The target is UPF0178 protein EDD60_10642 from Longibaculum muris.

Target sequence: MRILVDGDACPNKTEIAALAKKYHIPMLVYIDYAHELVNDYYEVIQCAIGHDSVDLVMIKDVQVGDIAITQDYGLASLLLAKGATVIHPKGMIIDEHNIDSFLMSRFIAAKQRKARQRLKGPSARTKEDCDRFLDVLEKTVIKTSDF

Starting minibinder sequence: MEVEEELKDFSEEEREQVEIYATFLVEFRILFSEFPFSPEEARRFYRYLLLSGLIKLISLEEKFEEKGNPELAEKVRRFIEVLERRLARVEREQ

Computed backbone of the complex, before any changes:
């Protein structure tokens, strides 16, 4: 079991790393930008454009029982198909029962936002969202480890 | 294959600006060549990829409009329309 992080999805890499270290779980962070990350625990996987994109590299690397963190529902759907548990950075578990509703809702909202112009973007993650995310992640780690 | 034909309407520079958001369709074809999905699984994941791509392209179209580049916004809108027709086809095959 590993924790795989879509590097664009989550600003809480330090908190995730502390949790991963606590449970002795490998943590991989996938990025496609030239950026020096401060790193004392996790492995950085440098991705590119096209065939070496974050999405394709994560999908090729993921294994059954891995925990993936992403807010990209297209990526999430493929990771689910590979047997991963997928957690949204706002603390929601994405699964086959809710992903269709999430995708359709986001699509409708995007079309409505364009038609109305000057709609406010999605709100930033709150402290409550971060706390919920870390709680869900920890519970998921414990549950998955109890095979 | 069909998605690659739709991308031919973009110049090389325009393709660079939409590459990230259109790349999922190319990645979908590559990914499916490596994994043995059932017909039902393949259609479900294709639908999810279309929705995800549409969300990203609508956002990109808005960005071009805000920056005062209506020519690129129009080209992105035409690509959105193609993907919307494909989504409608997938939905009818339920």
């Amino acid at each position: 079991m590993r924790i795989l992080v879509d590097g664009d999805a989550c600003p809480n890499k330090t908190e995730i790393a502390a949790l991963a270290k606590k449970y002795h779980i490998p943590m991989l962070v996938y990025i496609d930008y030239a950026h020096e990350l401060v790193n004392d625990y996790y492995e950085v996987i440098q991705c590119a454009i096209g065939h070496d994109s974050v999405d394709l590299v994560m999908i090729k690397d993921v294994q059954v029982g891995d925990i993936a963190i992403t807010q990209d529902y297209g990526l999430a759907s493929l990771l689910l198909a590979k047997g991963a548990t997928v957690i949204h950075p706002k603390g929601m578990i994405i699964d086959e029962h809710n992903i269709d509703s999430f995708l359709m809702s986001r699509f409708i909202a995007a079309k409505q936002r364009k038609a109305r112009q000057r709609l406010k973007g999605p709100s930033a993650r709150t402290k409550e969202d971060c706390d919920r995310f870390l709680d869900v992640l920890e519970k998921t780690v414990i549950k998955t480890s109890d095979f | 294959m069909e998605v690659e034909e739709e991308l031919k309407d973009f110049s090389e520079e325009e393709r660079e600006q939409v590459e990230i958001y259109a790349t999922f369709l190319v990645e979908f074809r590559i990914l499916f060549s490596e994994f043995p999905f059932s017909p039902e699984e393949a259609r479900r994941f294709y639908r999810y990829l279309l929705l995800s791509g549409l969300i990203k392209l609508i956002s990109l179209e808005e960005k071009f409009e805000e920056k005062g580049n209506p020519e690129l916004a129009e080209k992105v809108r035409r690509f959105i329309e193609v993907l919307e027709r494909r989504l409608a086809r997938v939905e009818r095959e339920q």

All structures and binding outcomes here are computed predictions, not experimental measurements.

## Variant 1: I30V

Binder I30, in helix 2, has no lasting contact with the target. With I30V, predicted association seems to hold. Valine makes no steady contact either, which may explain why losing a methyl group matters little. The starting design remains the reference, the best design so far.

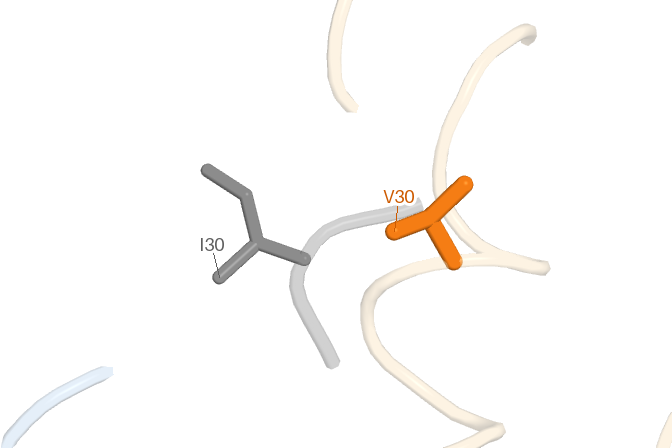
I30V is shown with the old side chain gray and the new one orange; target residues, blue in close-ups, are too distant to appear. Dashes in these pictures mark polar contacts in a single prediction; the text counts only contacts that most of the models share.

## Variant 2: L51S

L51, in binder helix 3, packs against target L103, M104 and F107. Applied to the reference, L51S strongly disfavors predicted binding and is dropped. The binder can no longer be placed reliably, probably because small, polar serine cannot cover this hydrophobic patch.

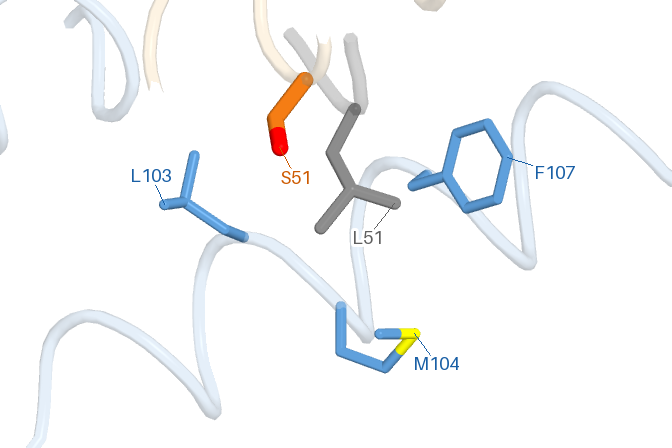
L51S is shown with target L103, M104 and F107.

## Variant 3: F24Y, F35M

Binder F24, in helix 2, grazes target D55, while loop residue F35 rests on target I59 and K82. The pair is predicted to stabilize binding and becomes the reference. Y24 hydrogen-bonds to target D55 and packs against it, I59 and L78; M35 only brushes target A81 and K82. The added hydroxyl is a plausible cause, but neither substitution is tested alone.

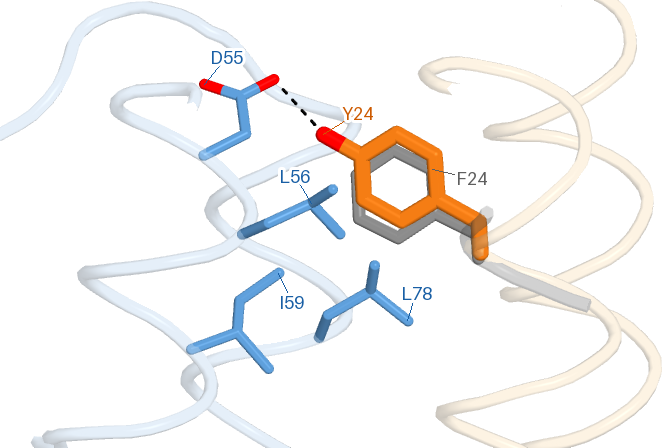
F24Y is shown with target D55, L56, I59 and L78.

## Variant 4: R44A, F45Y, L49Y

In binder helix 3, R44 forms a salt bridge with target E96, while F45 and L49 touch target A81 and L78, respectively. With these substitutions, modelled association deteriorates, so the reference stays. Y45 reaches target S77 as well as A81, but A44 and Y49 have no steady partners. Lost charge pairing or lost packing could be responsible.

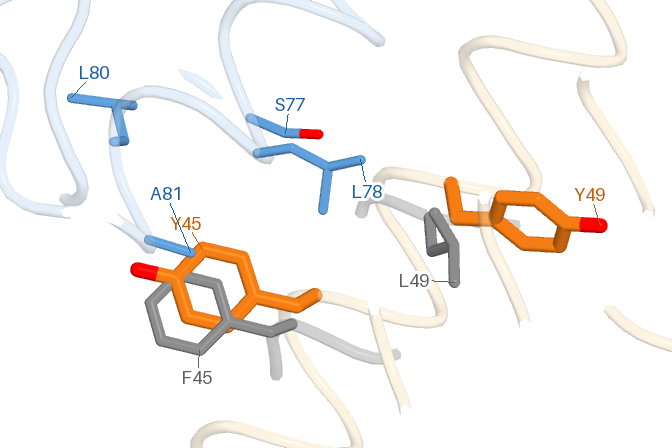
F45Y and L49Y are shown with target S77, L78, L80 and A81.

## Variant 5: R47N, L49S

Binder R47, in helix 3, pairs with target D100, and binder L49 lies against target L78. Together the substitutions strongly disfavor predicted binding and are discarded. No reliable pose emerges. Removing a salt bridge and a hydrophobic contact at once may be too costly.

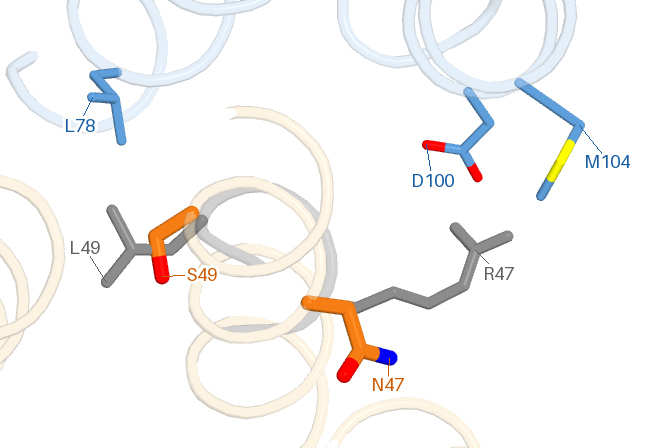
R47N and L49S are shown with target L78, D100 and M104.

## Variant 6: E19D, E62D, E84F

Binder E19, in helix 2, has no steady contact; E62 in helix 3 and E84 in helix 4 form salt bridges with target R113 and K111, respectively. The set is predicted to destabilize binding and is not kept. D19 stays unengaged, D62 switches to target K114, and F84 lies against target F107 and K111. The ring's packing may not repay the lost charge pair.

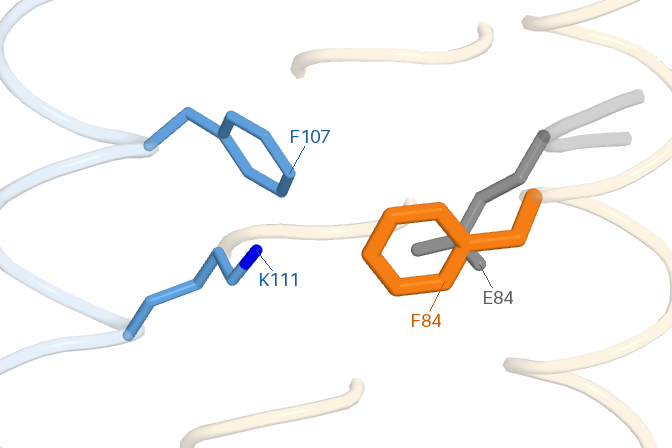
E84F is shown with target F107 and K111.

## Variant 7: T23M, L49S, L54M

Binder T23, in helix 2, skims target L56, while L49 and L54 in helix 3 contact target L78 and F107. With all three replaced, predicted association holds, and the reference is unchanged. M23 packs against target H51 and L56, M54 keeps its partner, and S49 loses contact. L49S is tolerated here, which suggests that R47N contributes to the loss in variant 5, although the methionines could be compensating.

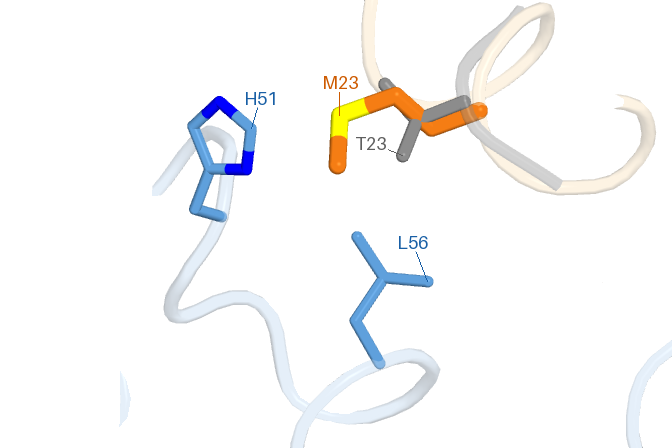
T23M is shown with target H51 and L56.

## Variant 8: Y24N, F45I

Binder Y24 hydrogen-bonds to target D55 and covers I59 and L78; binder F45 touches target A81. The pair is binding-neutral in the prediction and is not adopted. N24 keeps the hydrogen bond without the ring's packing, while I45 meets target L78, perhaps offsetting that loss.

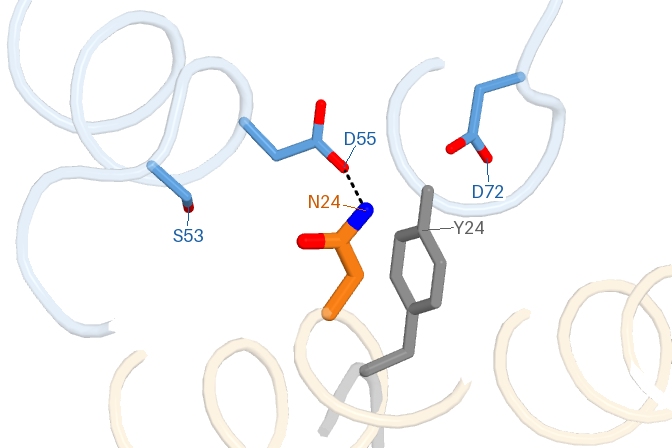
Y24N is shown with target S53, D55 and D72.

## Variant 9: E91M

E91, in binder helix 4, only just reaches target M104. The computed verdict is neutral, leaving the reference in place. Methionine makes the same marginal contact, so the position seems too peripheral to reward a hydrophobic side chain.

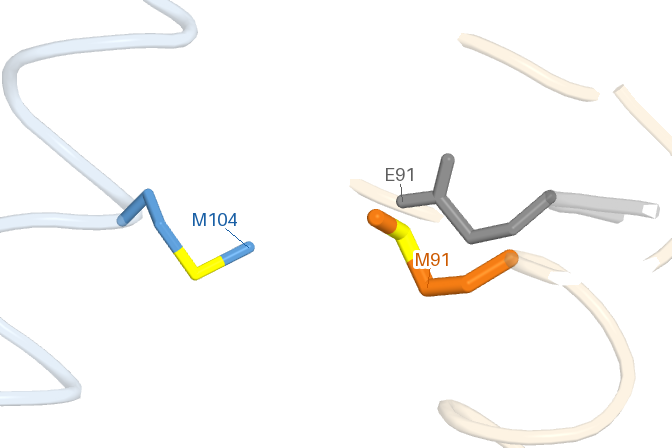
E91M is shown with target M104.

## Variant 10: R47W, L51K

Binder R47 pairs with target D100, and binder L51 sits on target L103 and F107. With both replaced, predicted association weakens, and the variant is dropped. The binder shifts, and W47 merely grazes target D100, L103 and M104. K51 keeps leucine's partners but brings a charge to a nonpolar surface. Either that or the missing salt bridge could explain the decline.

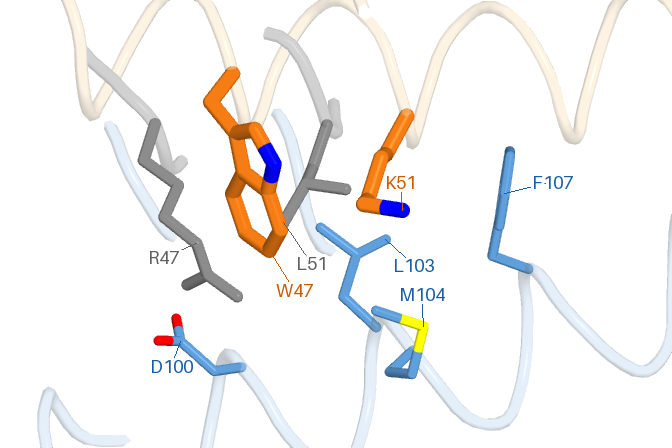
L51K and R47W are shown with target D100, L103, M104 and F107.

## Variant 11: Y24L, F45I, S59G

Binder Y24 engages target D55, I59 and L78, F45 touches target A81, and S59 in helix 3 has no steady partner. Applied to the reference, the set leaves predicted binding about level and is not retained. L24 and G59 make no lasting contact, while I45 meets target L78. The hydrogen bond from position 24 thus appears dispensable in this combination.

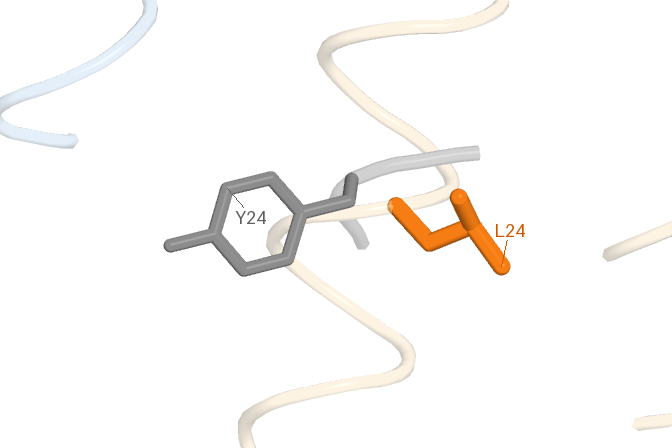
Y24L is shown with no target residue near enough to draw.

## Variant 12: Y24R, R47K

Binder Y24 supplies packing and a hydrogen bond at target D55, and binder R47 pairs with target D100. The substitutions are predicted to destabilize binding, so the reference stands. R24 gains a salt bridge to target D55 but loses the packing, and K47 has no steady contact. Lysine may lack arginine's reach, though the two effects cannot be separated.

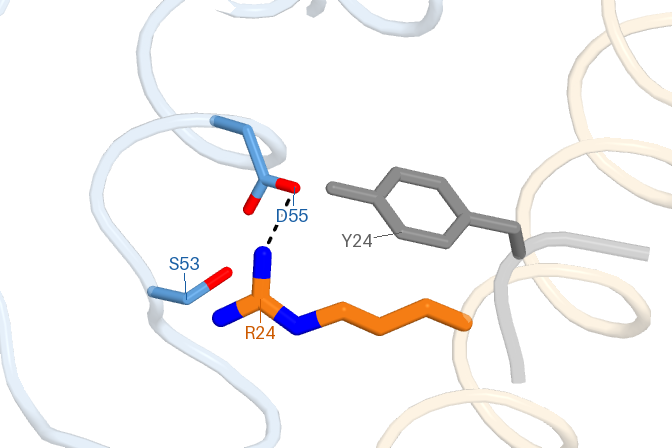
Y24R is shown with target S53 and D55.

## Variant 13: Y48R

Y48, in binder helix 3, lies against target S77, I99, D100 and L103. With Y48R, predicted association improves, giving a new reference. Arginine keeps the packing against target S77, I99 and L103 and adds salt bridges to E96 and D100. Its long aliphatic stem and charged tip likely suit a hydrophobic site with an acidic rim.

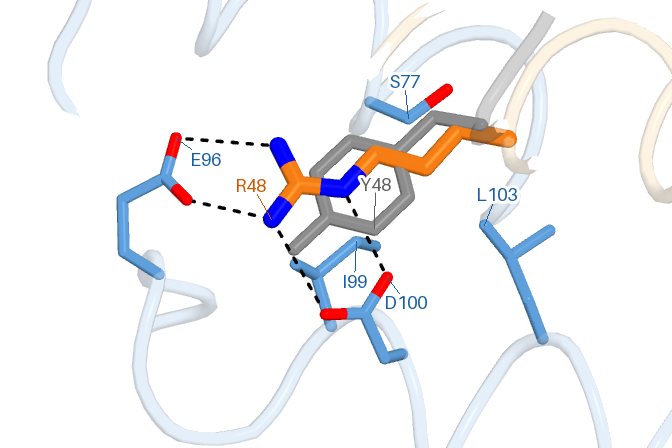
Y48R is shown with target S77, E96, I99, D100 and L103.

## Variant 14: L87A

L87, in binder helix 4, rests on target F107. L87A disfavors modelled binding and is discarded. Alanine loses that contact, and the salt bridge from binder R47 to target D100 also disappears. Poorer coverage of the target's aromatic ring is a likely cause.

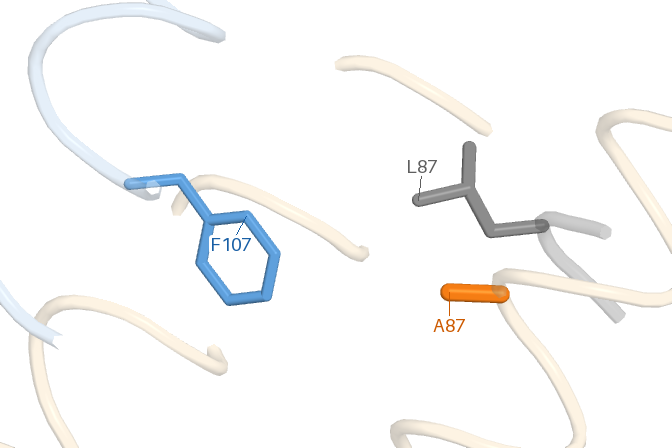
L87A is shown with target F107.

## Variant 15: E27T, R47F, L49G

Binder E27, in helix 2, brushes target H51 and L56; R47 pairs with target D100, and L49 touches target L78. The predicted effect is neutral, and the reference stays. T27 takes up target L78 as G49 releases it, while F47 skims target D100 and M104. Binder R48, which also pairs with target D100, may make R47 easier to spare.

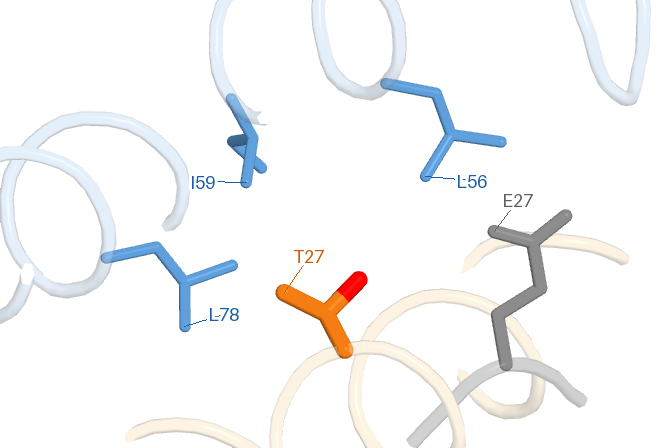
E27T is shown with target L56, I59 and L78.

## Variant 16: Y24L, F37Y, F45I

Binder Y24 hydrogen-bonds to target D55 and packs against it, L56, I59 and L78. Target A81 is touched lightly by binder loop residue F37 and more fully by F45. With these substitutions, predicted association improves, and the variant becomes the reference.

The pose shifts: L24 has no steady contact, Y37 packs against target A81, and I45 grazes target S77, L78 and A81. Binder V26 gains target L56, while binder E27 approaches the like-charged target D55 and D72. These contacts do not clearly explain the gain. Variant 11 shares two substitutions but also differs at positions 48 and 59, so it does not isolate F37Y.

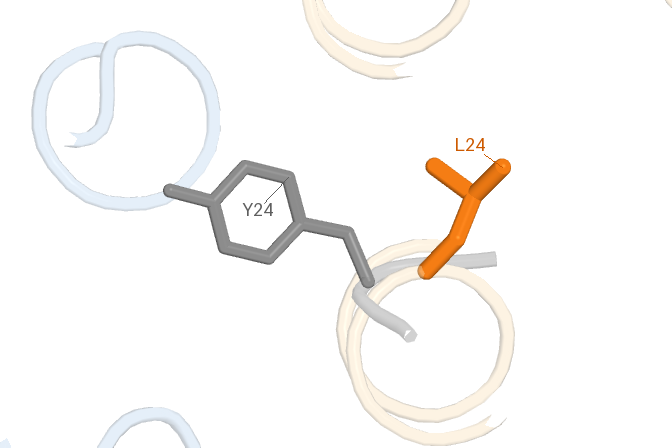
Y24L is shown without any target residue in drawing range.

## What the predictions favor

Variant 16 is the best design overall, with a confidently modelled interface and far better predicted binding than the start. It carries F24L, F35M, F37Y, F45I and Y48R.

Final sequence: MEVEEELKDFSEEEREQVEIYATLLVEFRILFSEMPYSPEEARRIYRRLLLSGLIKLISLEEKFEEKGNPELAEKVRRFIEVLERRLARVEREQ

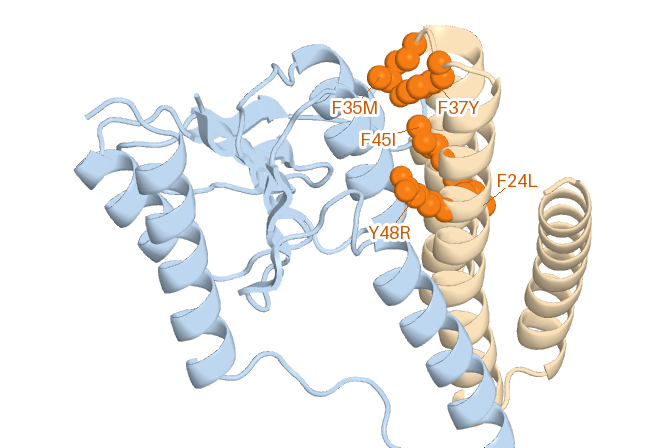
The final complex has the target in pale blue, the binder in pale orange and side chains that differ from the start as orange spheres.

The predictions favor hydrophobic coverage of the target surface around L103 and F107, supplied by binder L51, L54, I55 and I58. Single substitutions support keeping leucine at binder positions 51 and 87, and placing arginine at 48 to reach target E96 and D100. Complementary charges surround this core: binder R47, K56, E61, E62 and E84 pair with target D100, D72, K114, R113 and K111, respectively.

The target surface around L56, I59, L78 and A81 accepts several packing arrangements, covered in the final design largely by binder V26, I30 and Y37. Binder positions 24, 45 and 49 tolerate varied side chains, depending on accompanying changes. The predictions argue against small polar or charged residues at 51, shortening 87, and giving up salt bridges without a replacement, although the evidence on charges comes mainly from combined substitutions.